Designing a minibinder for the glucitol operon repressor

The target is the glucitol operon repressor of Mycolicibacterium smegmatis.

Target sequence: MDALVGPVAETAIASFRVDATYVGVHGIDPDAGLTSPNIAEAHTNRALIAIGAKLVVLADHTKYGEIGTNVFADLRQVDTLITDDRLADADRATLAGLVGTVMTAEVTTQP

Starting binder sequence: MLEPVRLPDGEVILFNTDDGLPLRLSPEAVRFVAKAVPPGDPARGEEIARESPAAAAVYRESKRRARAR

Computed backbone of the complex, before any changes:
Amino acid sequence: MDALVGPVAETAIASFRVDATYVGVHGIDPDAGLTSPNIAEAHTNRALIAIGAKLVVLADHTKYGEIGTNVFADLRQVDTLITDDRLADADRATLAGLVGTVMTAEVTTQP
Amino acid sequence: MLEPVRLPDGEVILFNTDDGLPLRLSPEAVRFVAKAVPPGDPARGEEIARESPAAAAVYRESKRRARAR
Repeated sequence: MDALVGPVAETAIASFRVDATYVGVHGIDPDAGLTSPNIAEAHTNRALIAIGAKLVVLADHTKYGEIGTNVFADLRQVDTLITDDRLADADRATLAGLVGTVMTAEVTTQP
Repeated sequence: MLEPVRLPDGEVILFNTDDGLPLRLSPEAVRFVAKAVPPGDPARGEEIARESPAAAAVYRESKRRARAR
């Protein structure tokens, strides 16, 4: 979702409170946290994280270990990570020790 | 990036915009995602169906199920 970017978007988002926010990310790393190569995206994501009681992160296995220039959250802030079924077992175990819960989605090519 | 998409029969899937693959959520995960996915633009499911043959198959089955109800 790329509807809001930059400081104006942060101000508008800050006026809301929600039970949970859902954030897709470009990078998830056990040491660096949640990162993005795009500063406007990082600002928007920080604002979304701040208004939610719970944070749900959506990241497929290719995002593991990716470190963009803009850190916007620590993994201990993540309540639930939803990833695909291709994330390595060791990497999934590492993330499970840092986030609240890890859930997997299964690639489907069949109706 | 993984994007939640609501299909015509109400099912919520994840669509991977990087490789065009649809992902089916477990029933446990669906409960978390469905609450936060607002009624989406009905055109988004159709868009991903045009972009990906795998997504098209899932979309067509969902549309068939919606009509059968």

Every structure and every effect on binding described here comes from computation, not experiment.

Problem. What happens if the starting binder takes L21R+P22T, both in its third strand?

Solution. Predicted binding is weaker, and the variant cannot be placed reliably. Binder L21 originally rests against target V107, while binder P22 lies against target T108 and shares a backbone hydrogen bond with it. Adding a charge and losing proline's rigidity could each unsettle this strand. The starting binder remains the working design.

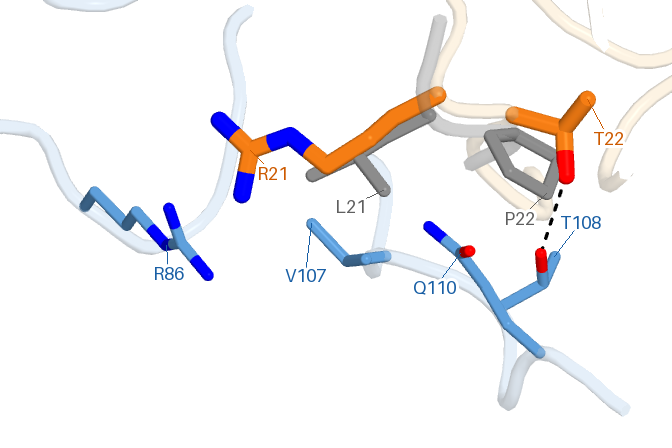
L21R+P22T near target R86, V107, T108 and Q110, with old side chains gray, new ones orange and target residues blue. Here and below, any dashes link polar atoms that lie close in one sampled model; some don't hold up in repeat predictions, and the text doesn't count them.

Problem. What about A66E, in the binder's third helix?

Solution. Predicted binding is essentially unchanged. Neither alanine nor glutamate makes lasting contact with the target, which probably explains the indifference, although binder V37 gains a contact with target Y22. The mutation is not kept.

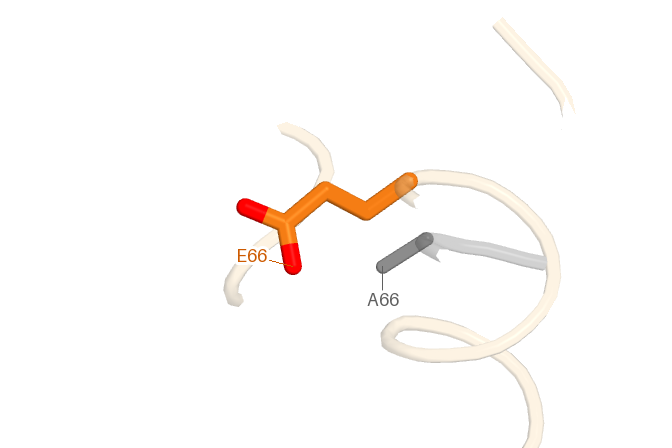
A66E, with no target residue close enough to be drawn.

Problem. How does V33R, in the first helix, fare?

Solution. It is expected to hurt badly and is discarded. Binder V33 only grazes target Y22 and I82, yet with arginine no dependable complex emerges. A long, charged side chain probably fits poorly beside these hydrophobic residues.

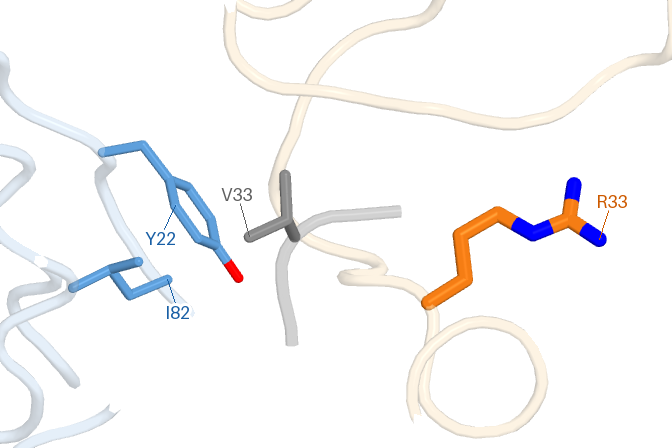
V33R laid onto the earlier design's pose, beside target Y22 and I82.

Problem. What follows from L14F+L23N, in the second and third strands?

Solution. Predicted binding is much weaker, and the binder's position becomes uncertain. Binder L14 lightly touches target I82 and A105, while binder L23 lies across target D84, A105, E106 and V107. Phenylalanine may crowd the first site, and polar asparagine may cover the second poorly, but their effects cannot be separated. Both leucines stay.

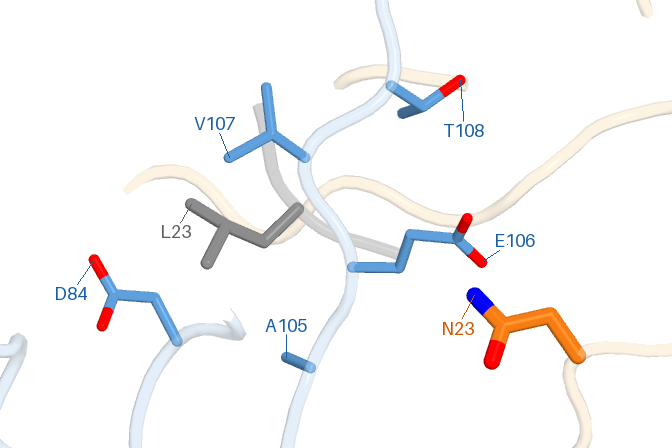
L23N laid onto the earlier design's pose, near target D84 and A105 through T108.

Problem. Consider S26P, in the loop before the first helix. What does it do?

Solution. Predicted binding is stronger. The serine has no persistent target contact, whereas proline settles against target T104 and A105. Its ring supplies nonpolar surface and restricts the backbone, plausibly steadying the loop against the target's strand. S26P enters the working design.

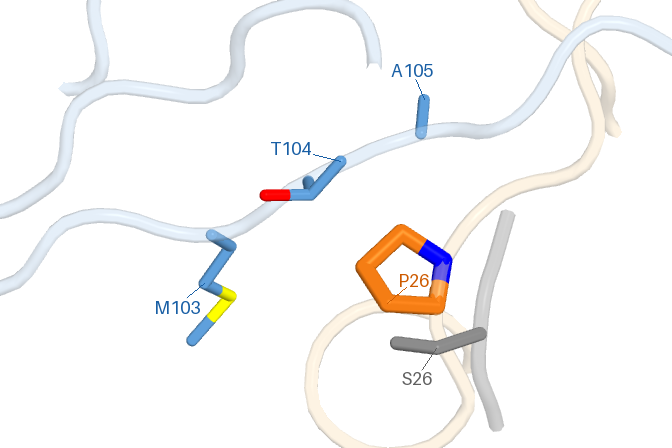
S26P beside target M103, T104 and A105.

Problem. With P26 in place, what comes of I13W+R65N, in the second strand and third helix?

Solution. The pair is expected to help, and both are carried forward. Binder W13 brushes target T108, which isoleucine did not steadily reach, while position 65 gives up a faint contact with target P111. Elsewhere, binder L21, P53 and A54 gain contacts with target T109, P111 and T108 respectively, and binder R24 stops resting on T108. The target's tail may be better seated, though neither mutation can be credited alone.

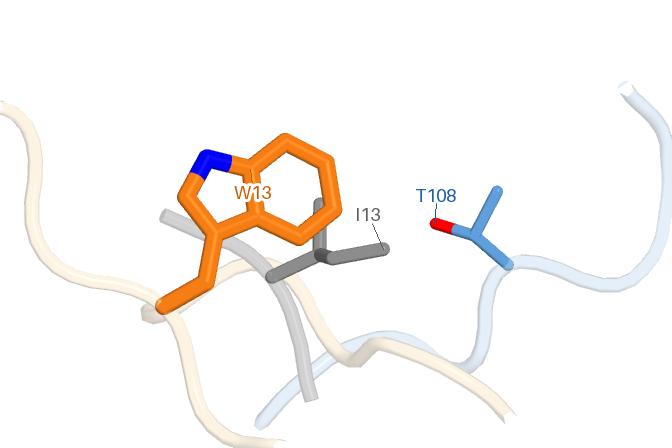
I13W near target T108.

Problem. What is the effect of L2I+L21N, in the first and third strands?

Solution. Predicted binding weakens, so neither is kept. Binder I2 meets target L58, A59 and D60 just as leucine does. Binder N21, however, only skims target V107, T108 and T109, where leucine sat firmly against V107 and T109, and binder L23 loses target E106. Reduced hydrophobic cover at position 21 is the likelier cause, though it is not isolated.

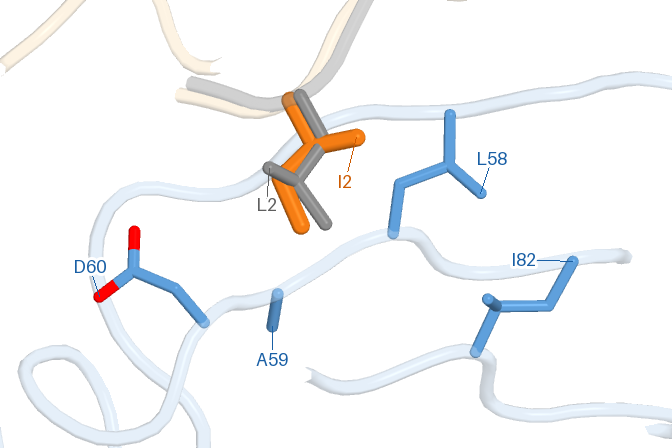
L2I beside target L58, A59, D60 and I82.

Problem. How does the working design respond to P26I+V33I?

Solution. This variant is expected to hurt greatly and is set aside. Binder P26 lies against target T104 and A105, and binder V33 now rests on target Y22, but the variant has no trustworthy placement. Losing the loop's proline, enlarging residue 33, or both could be responsible.

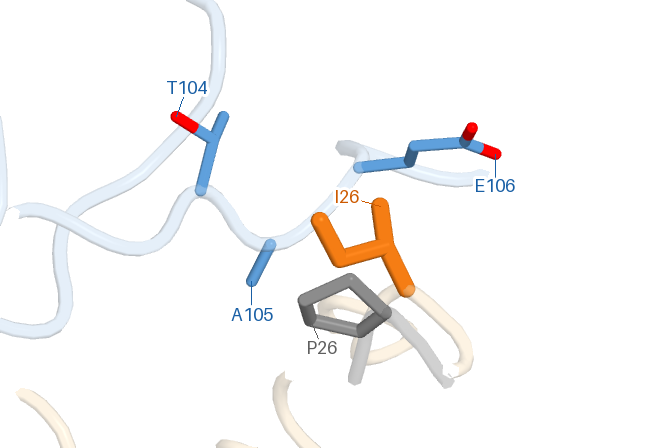
P26I near target T104, A105 and E106.

Problem. Suppose V33I comes with a different partner, as L21S+V33I. What then?

Solution. Predicted binding is weaker, and the working design stands. Binder I33 keeps target Y22 and adds I82, so isoleucine can be accommodated. Binder S21 scarcely reaches target V107 and loses T109. Along the target's tail, binder P53 and A54 lose contacts while W13 and V58 gain them. Serine is plausibly too small and polar to replace leucine.

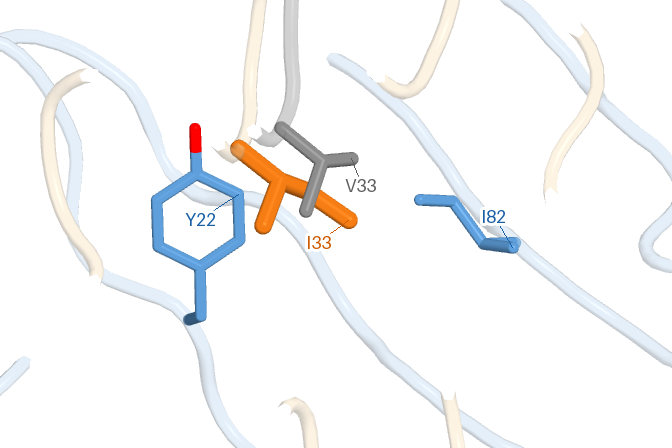
V33I beside target Y22 and I82.

Problem. What does L2F do on its own?

Solution. It is expected to hurt. Binder F2 retains target L58, A59 and D60 and also reaches T83 and D84, while binder P26 loses target A105. The larger ring may shift the binder slightly or sit poorly beside those polar residues. Touching more of the target is no guarantee of improvement, and L2 stays.

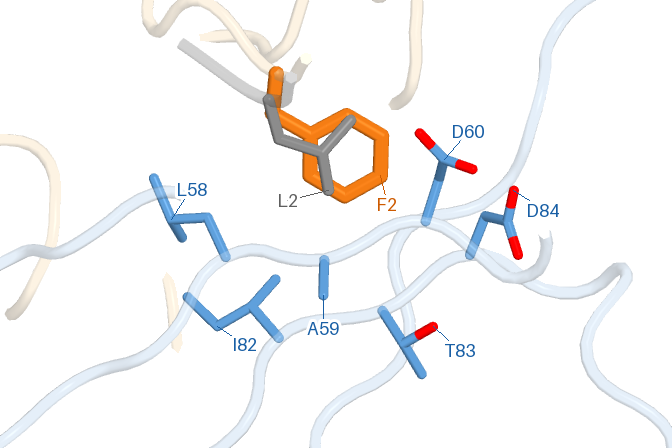
L2F among target L58, A59, D60, I82, T83 and D84.

Problem. L23I exchanges leucine for its isomer. What is the result?

Solution. Predicted binding is far weaker. Binder I23 holds target A105 and V107 but loses D84 and E106, and binder R24 loses its backbone hydrogen bond to E106. Binder P26 slides from target T104 to M103, and binder V33 gains a backbone hydrogen bond to target Y22. Isoleucine branches closer to the backbone, which may disturb the pairing of binder and target strands. Leucine is retained.

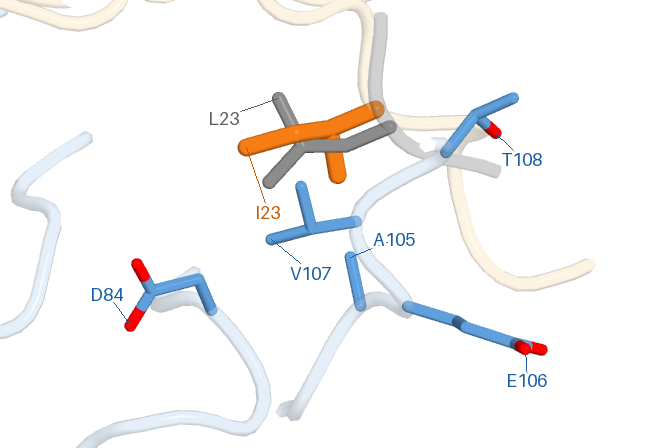
L23I near target D84 and A105 through T108.

Problem. What happens with F32Y, in the first helix?

Solution. The added hydroxyl is expected to hurt, so the mutation is dropped. Binder F32 nestles against target Y22, V56 and T80. Tyrosine keeps the backbone hydrogen bond to Y22 but trades that packing for target M103, and contacts along the target's tail rearrange. The longer, more polar side chain probably cannot occupy the same niche.

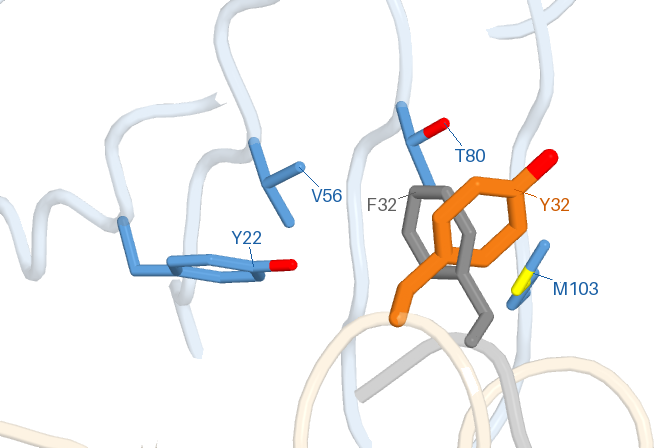
F32Y with target Y22, V56, T80 and M103.

Problem. How does L21S+A36S, in the third strand and first helix, compare?

Solution. Predicted binding is weaker, and neither mutation is adopted. Binder S36 rests on target Y22 as alanine does. Binder S21 again makes only slight contact with target V107, and binder P53 and A54 again lose target P111 and T108. The repetition points toward L21S, although it is never tested alone.

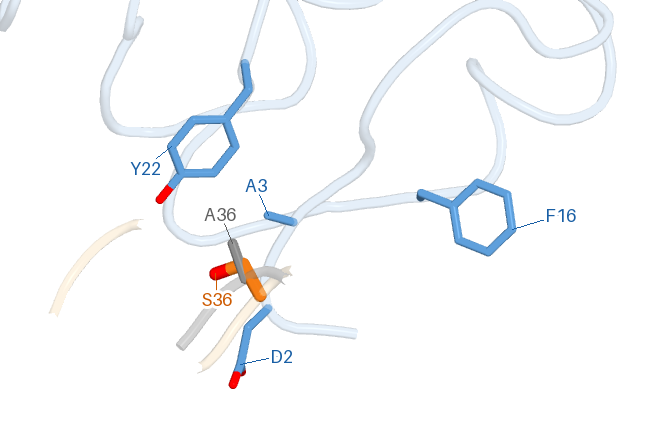
A36S near target D2, A3, F16 and Y22.

Problem. Back at position 32, what does F32L do?

Solution. Predicted binding is stronger, and F32L joins the working design. Binder L32 keeps the backbone hydrogen bond to target Y22 and the contacts with V56 and T80, exchanging packing against Y22 for M103. Binder A29 also gains M103, while binder L23 and P26 lose target E106 and A105 respectively. Tyrosine reached M103 too, so the advantage may lie in a compact side chain that gets there without leaving V56 and T80.

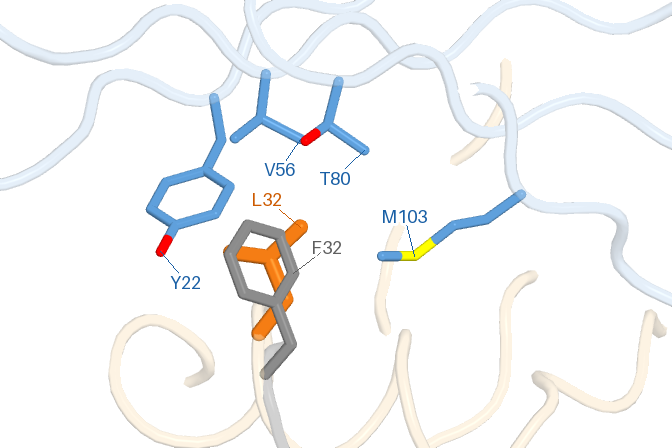
F32L with target Y22, V56, T80 and M103.

Problem. What comes of changing two neighbors in the third strand, L23K+R24F?

Solution. The pair is expected to hurt severely and is rejected. In the working design, binder L23 covers target D84, A105 and V107, and binder R24 pairs its backbone with target E106. The variant cannot be positioned with confidence. Lysine might seem a match for D84, but A105 and V107 are nonpolar; R24F may also contribute.

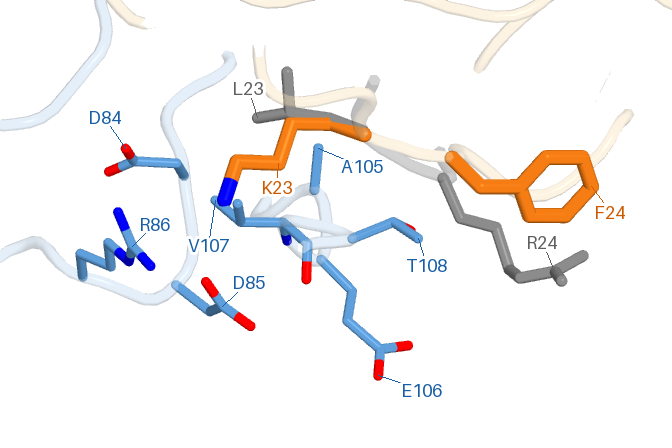
L23K+R24F laid onto the earlier design's pose, near target D84 through R86 and A105 through T108.

Problem. What about A29R, in the first helix?

Solution. Predicted binding is much weaker, with no reliable arrangement of the complex. Binder A29 sits against target M103, where there is probably little room for arginine or its charge. Alanine stays.

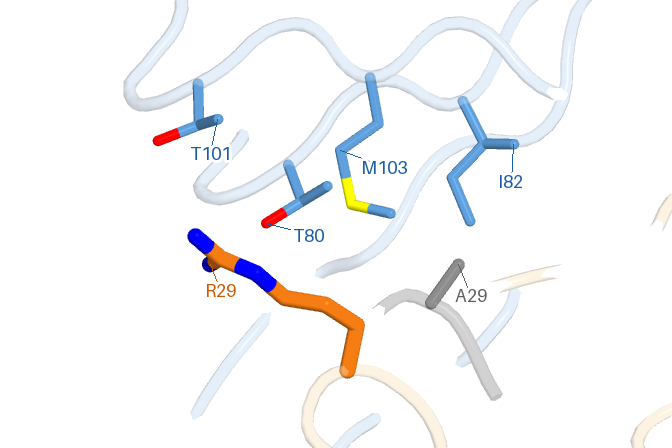
A29R near target T80, I82, T101 and M103.

Problem. What is the effect of D18V, in the loop after the second strand?

Solution. It is expected to hurt substantially, so D18 remains. The aspartate forms a salt bridge with target K63 despite lying near the like-charged target D60. Valine makes no lasting contact. Binder N16 also loses its hydrogen bond to D60 and binder L2 loses target L58, though binder L23 regains target E106. The salt bridge and its surrounding contacts apparently outweigh any repulsion.

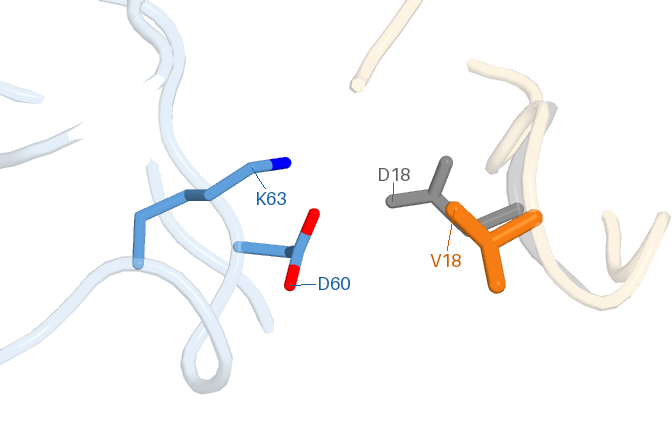
D18V near target D60 and K63.

The best design overall carries I13W+S26P+F32L+R65N. Its predicted binding is far stronger than that of the starting binder, and its interface is modelled with confidence.

Final binder sequence: MLEPVRLPDGEVWLFNTDDGLPLRLPPEAVRLVAKAVPPGDPARGEEIARESPAAAAVYRESKRNARAR

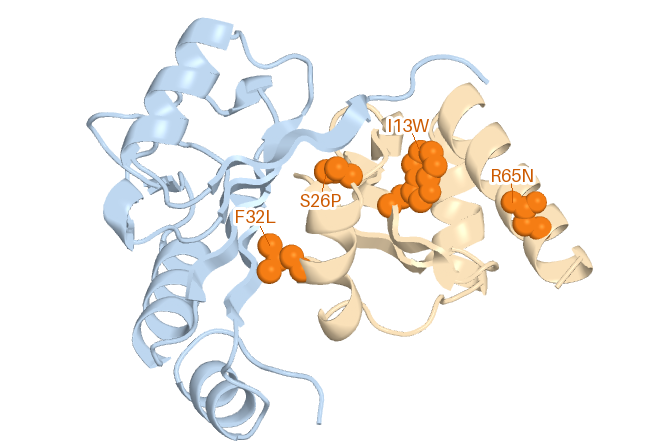
The final complex, with the target pale blue, the binder pale orange and side chains that differ from the start shown as orange spheres.

What does this target want from a binder? The predictions favor a strand whose backbone pairs with target E106 and T108, through binder positions 24 and 22. Leucines at binder 21 and 23 cover target V107, and proline at binder 26 meets target T104. In the adjoining helix, they favor compact nonpolar side chains: alanine at binder 29 against target M103, leucine at 32 against target V56, T80 and M103, and valine at 33 against target Y22. Elsewhere they favor leucine at binder 2 against target L58 through D60, and aspartate at binder 18 opposite target K63. Binder W13 and N65 are supported only as a pair.

The predictions argue against arginine at binder 29 or 33, phenylalanine at 2, tyrosine at 32, valine at 18 and even isoleucine at 23. Polar or charged replacements at 21 and 23 also fare poorly, though always alongside another mutation.